Design review: an antibody Fv against a DUF4258 domain-containing protein

The target was a DUF4258 domain-containing protein from Gammaproteobacteria, possibly one domain of a longer protein. The binder was an antibody Fv, a paired VH and VL. Residues are numbered sequentially along each chain as shown, not by an antibody scheme.

Target sequence: MYSRHAQQRMQQRGISSQAVEWLLDFGHADYHRGREIFFWSRKSLARLAQQTSISHQQCQRLRRHYLVLDDGEIVTVGHRTTHFKRDRH

Starting design, VH and VL: VH: EVQLLESGGGLVQPGGSLRLSCAASGISFSDGYRMYWVRQAPGKGLEWIGSISSRPDGKTYYADSAKGRFTISRDNSKNTLYLQMNSLRAEDTAVYYCARLGEKYSFRIGLWGQGTLVTVSS VL: DIQMTQSPSSLSASVGDRVTITCQASESVYLRFLAWYQQKPGKAPKLLIYRAYNLESGVPSRFSGSGSGTDFTLTISSLQPEDFATYYCQQYLNSDDNWVTFGGGTKVEIK

Co-folded model of the target and the binder:
């Protein structure tokens, strides 16, 4: 069961529980001061595609998804509306 | 190296009080980690007692067995977590561990102290 | 409150055996936030598996986790001498409740 805040953001942004679970299982995670930001990189989407029957179209929809954990709680889920400037490589 | 070290355990009579400490080294509590107290009675399993949020508000959470009797606090200037135990009972006899979330995937306990023994006996 | 029922409570096995331990929750486990720990006598627990399927760094590949919802399994594919220990499952409810519950443990002993 998600927190009320996370549930509201998922509903507002049209982000499914499956998309959240895939981010938690396969997503690239950056950790900083008790926060973890999960997002998709090329490598992490490739791992998802290897282990699921996800279509190319589904992958394109997932590319912009991210979530933020704070102190073990999902506090944000959303879409990246622009390029992140920071390279992950 | 990151280490957690519990202290303050010992023998106490039923109804008594005891304060446990958990000193952290190699990390700072201002780095924002959720901390836990977990106990294990002799020959028994692990029991979560409570936790304290990584956030400045320091919100605390307790198992039913601890509510009303135990209080978790921390002192960031001393890099120390505390467990104040009041109205102790024989069934509180256990090794008490402090613990912290792991570095990756903050949903699991990845760092444990060595434990300190509390014995509640007449 | 969520309860975690672990079975069996103990078992005897030989080196090389496949060992399976189950953990059942009274409610669906939030986002598969279920961990497995190994504990040897006189030592603090050691994390093996997090979020049901994922091996912690440095944990041998003979350990694996599976399950979802209320039913989870830890498997040791070929038991080694260093694997004789007690194993605990642990779940984490969402942060609104912020509850942590351990299973009762499964002691794996040499036959």
């Amino acid at each position: 069961m998600y927190s009320r805040h996370a549930q509201q953001r998922m509903q507002q942004r049209g982000i499914s529980s499956q998309a959240v679970e895939w981010l938690l299982d396969f997503g690239h995670a950056d950790y900083h001061r008790g926060r973890e930001i999960f997002f998709w990189s090329r490598k992490s989407l490739a791992r998802l595609a290897q282990q699921t029957s996800i279509s190319h179209q589904q992958c394109q929809r997932l590319r912009r998804h991210y979530l933020v954990l704070d102190d073990g709680e999902i506090v944000t889920v959303g879409h990246r509306t622009t390029h992140f400037k920071r390279d992950r490589h | 190296e990151v280490q957690l070290l519990e202290s303050g355990g010992g023998l106490v009579q039923p109804g008594g009080s005891l304060r446990l400490s958990c000193a952290a080294s190699g990390i700072s509590f201002s780095d924002g980690y959720r901390m836990y107290w977990v106990r294990q009675a002799p020959g028994k399993g692990l029991e979560w007692i409570g936790s304290i949020s990584s956030r400045p508000d320091g919100k605390t959470y307790y198992a039913d067995s601890a509510k009303g009797r135990f209080t978790i606090s921390r002192d960031n200037s001393k890099n120390t977590l505390y467990l104040q135990m009041n109205s102790l009972r024989a069934e509180d006899t256990a090794v008490y561990y402090c613990a912290r979330l792991g570095e990756k995937y903050s949903f699991r306990i990845g760092l444990w102290g060595q434990g300190t023994l509390v014995t509640v006996s007449s | 409150d969520i309860q975690m029922t672990q079975s069996p409570s103990s078992l005897s096995a030989s080196v090389g055996d496949r060992v399976t331990i189950t953990c059942q929750a009274s409610e669906s486990v939030y986002l598969r936030f279920l961990a497995w720990y190994q504990q040897k006598p006189g030592k603090a627990p050691k994390l093996l598996i997090y979020r049901a399927y994922n091996l912690e760094s440095g944990v041998p590949s003979r350990f694996s986790g599976s399950g979802s919802g209320t039913d989870f399994t830890l498997t040791i594919s070929s038991l080694q001498p260093e694997d004789f220990a007690t194993y605990y499952c642990q779940q984490y409810l969402n942060s609104d409740d912020n509850w942590v519950t351990f299973g009762g443990g499964t002691k794996v002993e040499i036959k």

In the starting model, VH lay against the target's strand residues Tyr31 to Phe38 and its acidic turn, Asp70 to Glu73. VH Tyr33 hydrogen-bonded to and packed on target Tyr31. VH Arg34, Ser53 and Ser54 gathered around target Asp71, while VH Arg55 formed salt bridges with target Asp70 and Glu73. In the third VH loop, Tyr105 and Ser106 bonded to target Glu36, and Phe107 packed on target Leu69 and Gly72. VL covered the other side: Tyr30 and Leu31 met the target's first residues, and Arg32 and Arg51 formed salt bridges with its helix, at Glu21 and Asp25. Structures and outcomes here are both computed, not measured, so experiments could disagree with them. Each mutant was built on the parent sequence, the best design so far, and replaced it only if predicted to bind better.

Given VH Glu103Gln + VL Arg51Pro + VL Tyr92Phe, the mutant was expected to fall short of the parent sequence in binding the target. VL Arg51 had packed on target Leu24 and paired with target Asp25; VH Glu103 and VL Tyr92 had made only slight contact. The mutant's own placement was too uncertain to read. Proline carries no charge, so losing the pairing with Asp25 may have contributed. The parent sequence was kept.

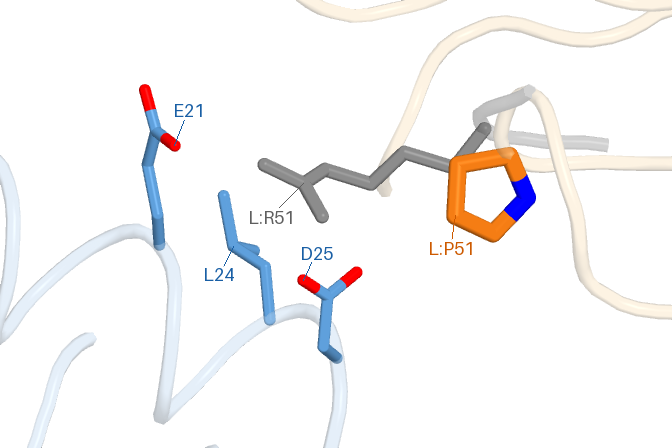
VL Arg51Pro near target Glu21, Leu24 and Asp25, with the old side chain gray, the new one orange and target residues blue; the mutant is laid onto the earlier pose. In every panel, a dashed line is a polar contact in that particular model; the discussion ignores those that don't recur across predictions.

The model said that VH Tyr33Ile + VL Asn54Tyr weakened the interface with the target. VH Tyr33 had both bonded to and packed on target Tyr31, whereas VL Asn54 only grazed target Asp25. No dependable pose came back for the mutant. Isoleucine is greasy but has no hydroxyl or aromatic ring, which may be why it made a poor stand-in for tyrosine. Neither substitution was carried forward.

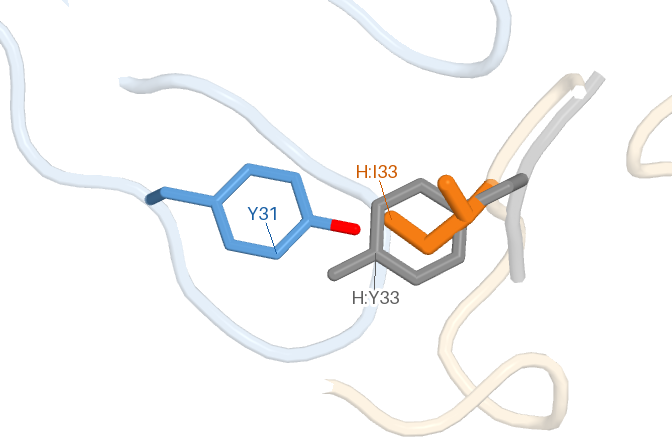
VH Tyr33Ile beside target Tyr31.

Binding with VH Tyr33Ser + VH Ser54Ala was predicted to worsen. The parent's Tyr33 worked against target Tyr31, and its Ser54 held target Asp71 through both backbone and side-chain hydrogen bonds. The new contacts could not be modelled reliably. Serine lacks the ring and alanine lacks the hydroxyl, so each change probably cost something, though the pair was not separated. The parent sequence stood.

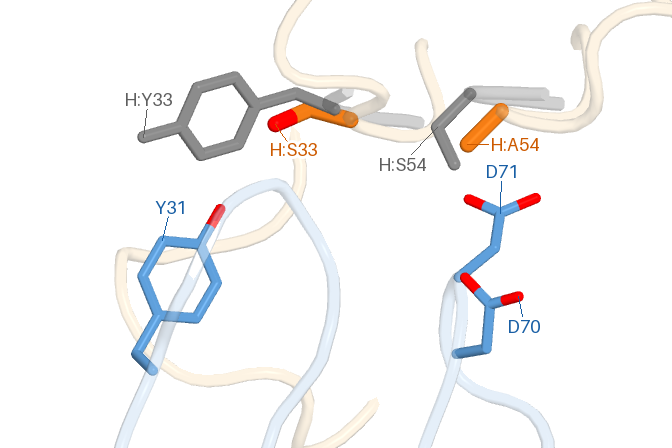
VH Tyr33Ser and Ser54Ala near target Tyr31, Asp70 and Asp71, with the mutant laid onto the earlier pose.

There was reason to expect that VH Ser106Asp + VL Arg32Asn made binding to the target weaker. VH Ser106 had hydrogen-bonded to target Glu36, and VL Arg32 had formed salt bridges with target Glu21 and Asp25. The mutant's pose was not trustworthy. Charge offers a likely reason: aspartate brings a negative group towards Glu36, and asparagine removes a positive one from the acidic helix. Both substitutions were dropped.

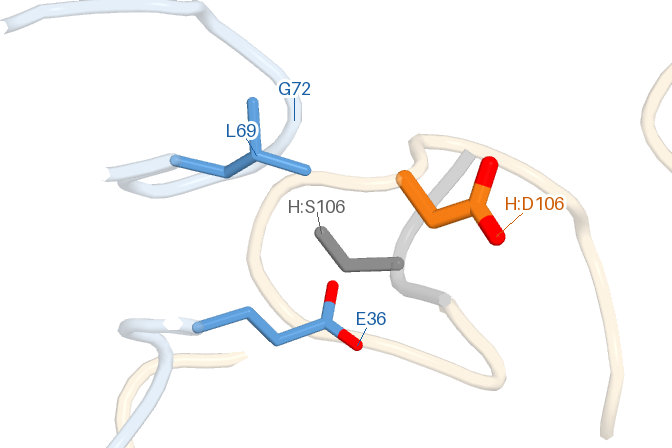
VH Ser106Asp near target Glu36, Leu69 and Gly72, with the mutant laid onto the earlier pose.

Given VH Asp31Glu + VL Arg32Gln + VL Arg51Tyr, the mutant was expected to bind the target less well than the parent sequence. VH Asp31 had lightly touched target Arg33 and Gly34. The two VL arginines had paired with target Asp25, and Arg32 also with Glu21. Again the new arrangement was unclear. Glutamine and tyrosine are polar but uncharged, so neither could replace those salt bridges, a plausible cause of the loss. The parent sequence remained.

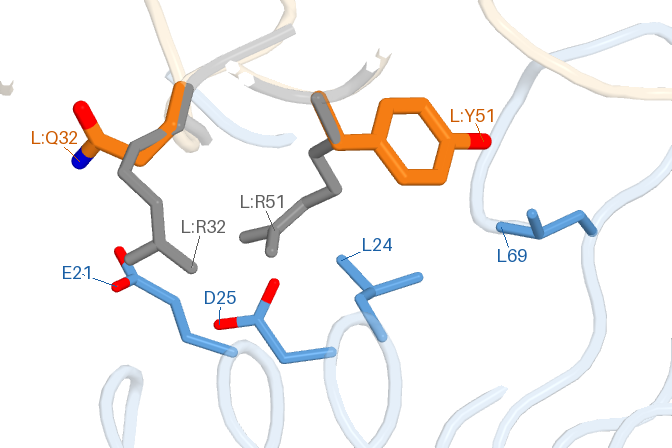
VL Arg32Gln and Arg51Tyr near target Glu21, Leu24, Asp25 and Leu69, with the mutant laid onto the earlier pose.

The model said that VH Tyr33Arg + VL Arg32Glu + VL Asn94Phe weakened the interface with the target. Tyr33 gave up its aromatic ring, and VL Asn94 its side-chain hydrogen bond to the backbone of target Met1. No new contacts could be assigned with confidence. The charge reversal at VL 32 is a reasonable suspect, since glutamate should be repelled by target Glu21 and Asp25, but the three substitutions were not tested apart. None was kept at this point.

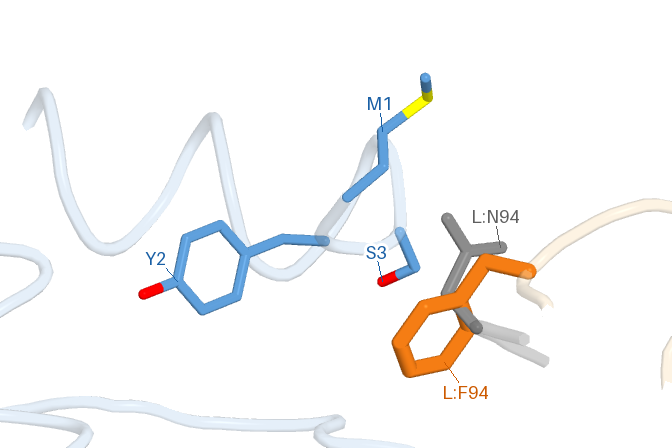
VL Asn94Phe near target Met1, Tyr2 and Ser3, with the mutant laid onto the earlier pose.

Binding with VL Tyr30Phe + VL Asn94Phe was predicted to improve. Tyr30 had packed on target Met1 and Tyr2; Phe30 packed on target Gln7 instead. Asn94 gave up its bond to the Met1 backbone, but Phe94 packed on target Ser3, Gly72, Glu73 and Ile74, with a backbone-to-backbone hydrogen bond to Ser3. VL Leu31 moved from target Tyr2 to Ser17 and Val20. On the other side of the ledger, VH Arg55 lost its salt bridge with Glu73 and VH Ser106 a hydrogen bond to Glu36. The large nonpolar ring at VL 94 may have paid for these losses, though the pair was not split. Both substitutions went into the new parent sequence.

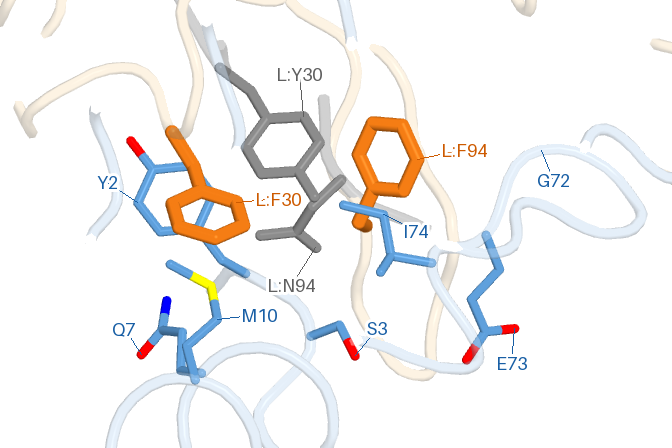
VL Tyr30Phe and Asn94Phe near target Tyr2, Ser3, Gln7, Met10, Gly72, Glu73 and Ile74.

There was reason to expect that VH Lys104Pro + VH Phe107Val + VL Tyr92Asn made binding to the target much weaker. In the new parent, VH Phe107 packed on target Leu24 and Leu69, while VH Lys104 and VL Tyr92 made only glancing contact. The mutant's pose was unreliable, and the known contacts do not explain so large a drop. The parent sequence was unchanged.

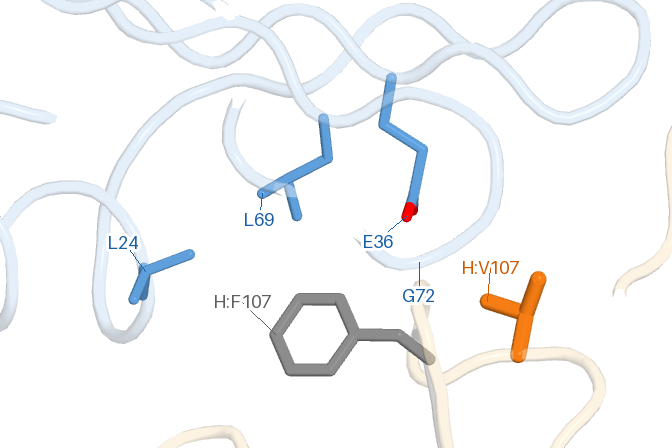
VH Phe107Val near target Leu24, Glu36, Leu69 and Gly72, with the mutant laid onto the earlier pose.

Given VH Leu101Ile + VL Arg51Gln, the mutant was expected to fall far short of the parent sequence in binding the target. VH Leu101 had only brushed target Gly72, but VL Arg51 packed on target Leu24 and paired with target Asp25. The replacement contacts could not be established. Glutamine is uncharged, which may account for part of the loss. Both substitutions were discarded.

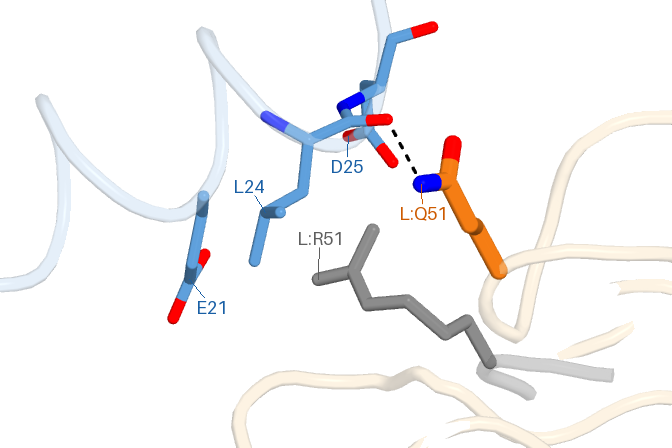
VL Arg51Gln near target Glu21, Leu24 and Asp25.

The model said that VH Ser54Gly + VH Lys104Ser weakened the interface with the target. Ser54's hydrogen bonds to target Asp71 gave way to slight contact from Gly54, and Ser104 kept only a light touch on target Glu36. The pose shifted, and VL Leu31 left target Ser17 and Val20 for Glu21. Glycine has no side chain to bond to Asp71, a likely contributor. The parent sequence was retained.

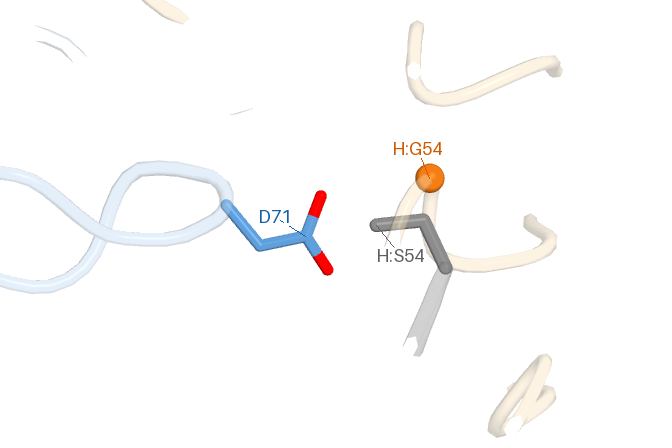
VH Ser54Gly beside target Asp71.

Binding with VH Glu103Pro + VH Lys104Pro + VH Phe107Val was predicted to improve. Glu103 had no steady contact, whereas Pro103 packed on target Tyr31. Position 104 still only skimmed target Tyr31 and Glu36. Val107 gave up target Leu24 and Leu69 for Gly72, while VH Tyr105 gained packing on Leu24 and a side-chain hydrogen bond to its backbone. The smaller valine may have left room for that tyrosine. VL lost some packing on target Ser17 and Glu21. Lys104Pro and Phe107Val had also appeared in the much weaker mutant with VL Tyr92Asn, so neither is harmful in every setting. All three became part of the parent sequence.

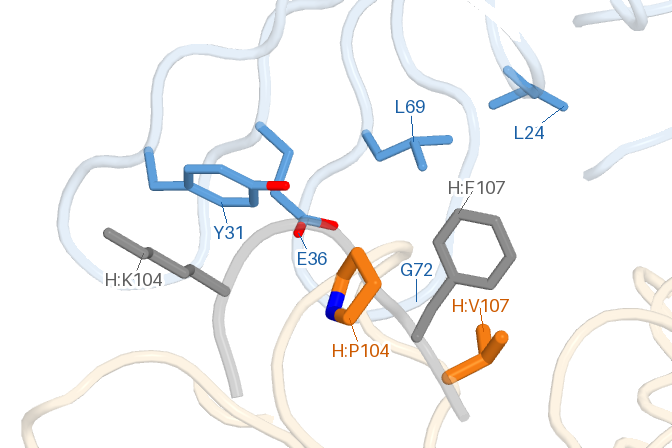
VH Lys104Pro and Phe107Val near target Leu24, Tyr31, Glu36, Leu69 and Gly72.

There was reason to expect that VH Lys59Pro + VL Ser95Leu made binding to the target much weaker. Position 59 had no steady contact before or after. VL Ser95 had lightly touched target Tyr2 and Ser3, and Leu95 packed on target Ala6. Elsewhere, VH Tyr105 lost its hold on target Leu24 and VH Tyr33 its packing on target Gly34. Those losses may outweigh the leucine's added nonpolar contact, but which substitution caused them is unknown. The parent sequence stayed.

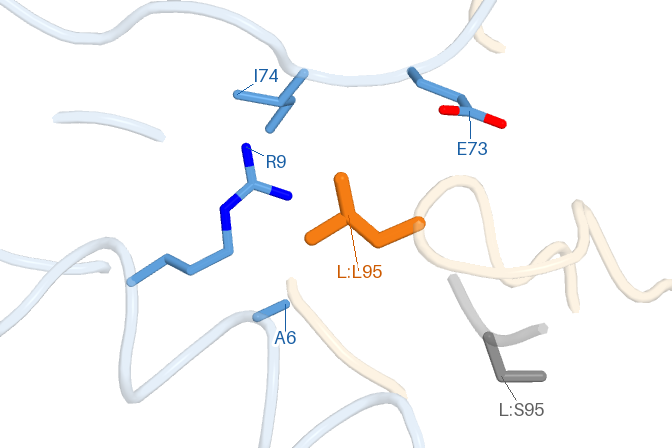
VL Ser95Leu near target Ala6, Arg9, Glu73 and Ile74, with the old binder laid onto the new pose.

Given VH Ser106Gly + VL Leu93Gly, the mutant was expected to surpass the parent sequence in binding the target. Ser106 had bonded through its side chain to target Glu36 and the backbone of target Gly34; Gly106 kept only the backbone hydrogen bond to Glu36. Leu93 had no steady contact, and Gly93 merely touched target Tyr2. The contacts do not explain the gain, since the listed bonds became fewer. Both glycines were carried forward.

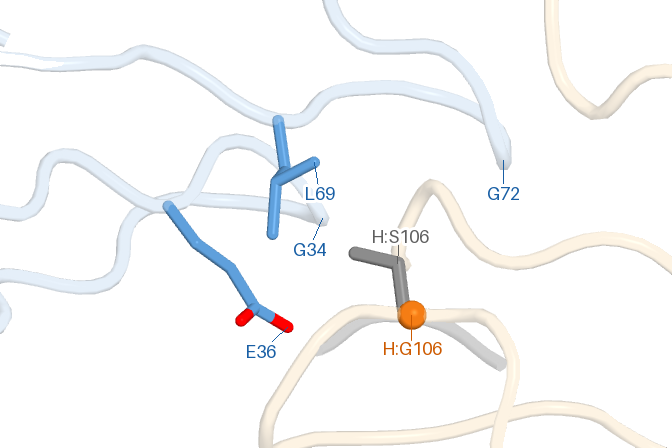
VH Ser106Gly near target Gly34, Glu36, Leu69 and Gly72.

The model said that VH Tyr33Asn + VH Ser54Arg + VL Phe94Arg weakened the interface with the target. Tyr33 had packed on target Gly34 and bonded to target Glu36; Asn33 had no steady contact. Arg54 gained a salt bridge with target Asp70, yet Arg94 kept only a faint touch on target Met1 where Phe94 had packed on Gly72, Glu73 and Ile74. The pose shifted, and VH Arg34 lost its salt bridge with Glu73. Losing two aromatic side chains may have cost more than the new charge pair gave. None of the three was kept.

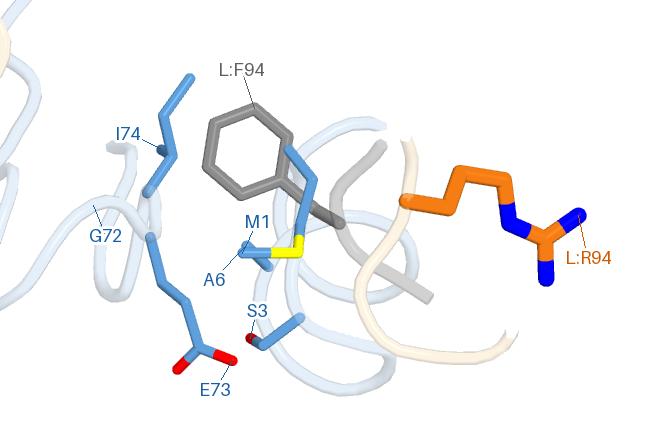
VL Phe94Arg near target Met1, Ser3, Ala6, Gly72, Glu73 and Ile74.

Binding with VH Tyr105His + VL Leu31Met was predicted to worsen. His105 kept its bonds to the Leu24 backbone and Glu36 and its packing on target Leu24 and Phe38, but lost target Leu69. Met31 gave up target Leu24 while reaching Met10, Ser17 and Glu21. Histidine's smaller, more polar ring may suit this greasy patch less well, though the methionine could also have contributed. The parent sequence was left as it was.

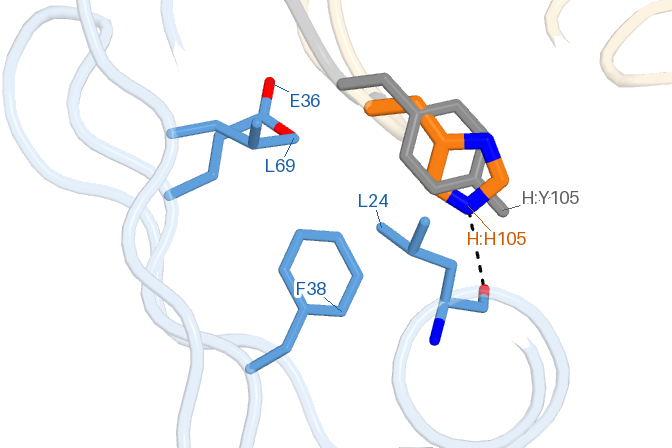
VH Tyr105His near target Leu24, Glu36, Phe38 and Leu69.

The best design overall was therefore the parent carrying VH Glu103Pro, Lys104Pro, Ser106Gly and Phe107Val with VL Tyr30Phe, Leu93Gly and Asn94Phe. It was predicted to bind far better than the starting design, with a confidently modelled interface.

Final design, VH and VL: VH: EVQLLESGGGLVQPGGSLRLSCAASGISFSDGYRMYWVRQAPGKGLEWIGSISSRPDGKTYYADSAKGRFTISRDNSKNTLYLQMNSLRAEDTAVYYCARLGPPYGVRIGLWGQGTLVTVSS VL: DIQMTQSPSSLSASVGDRVTITCQASESVFLRFLAWYQQKPGKAPKLLIYRAYNLESGVPSRFSGSGSGTDFTLTISSLQPEDFATYYCQQYGFSDDNWVTFGGGTKVEIK

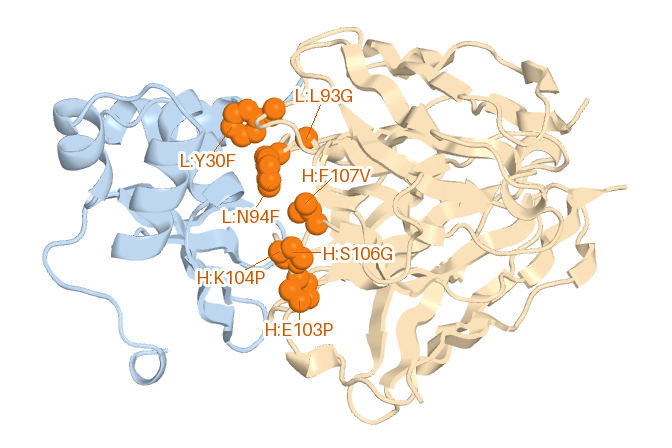
The whole final complex, with the target pale blue, the binder pale orange and the side chains that differ from the start shown as orange spheres.

The predictions favor a binder that answers this target's acidic surface with positive charge and its nonpolar patches with aromatic side chains. On VL, Arg32 and Arg51 faced target Glu21 and Asp25, and every replacement tried at either position came in a weaker mutant, whether neutral or, at 32, acidic. On VH, Arg34 and Arg55 did similar work around target Asp70, Asp71 and Glu73, though neither was varied. VH Ser54 is best left as serine: alanine, glycine and even a well-connected arginine all appeared in weaker mutants. VH Tyr33 favors tyrosine over isoleucine, serine, arginine or asparagine, and VH Tyr105 appears to prefer tyrosine to histidine. At VL 94, phenylalanine looks useful against target Gly72, Glu73 and Ile74, and arginine looks poor. Near target Glu36, VH 106 tolerated glycine, while an added acid is best avoided. Prolines at VH 103 and 104 with valine at 107 worked as a set. Because substitutions were always made together, these remain leanings, and single changes would be the way to test them.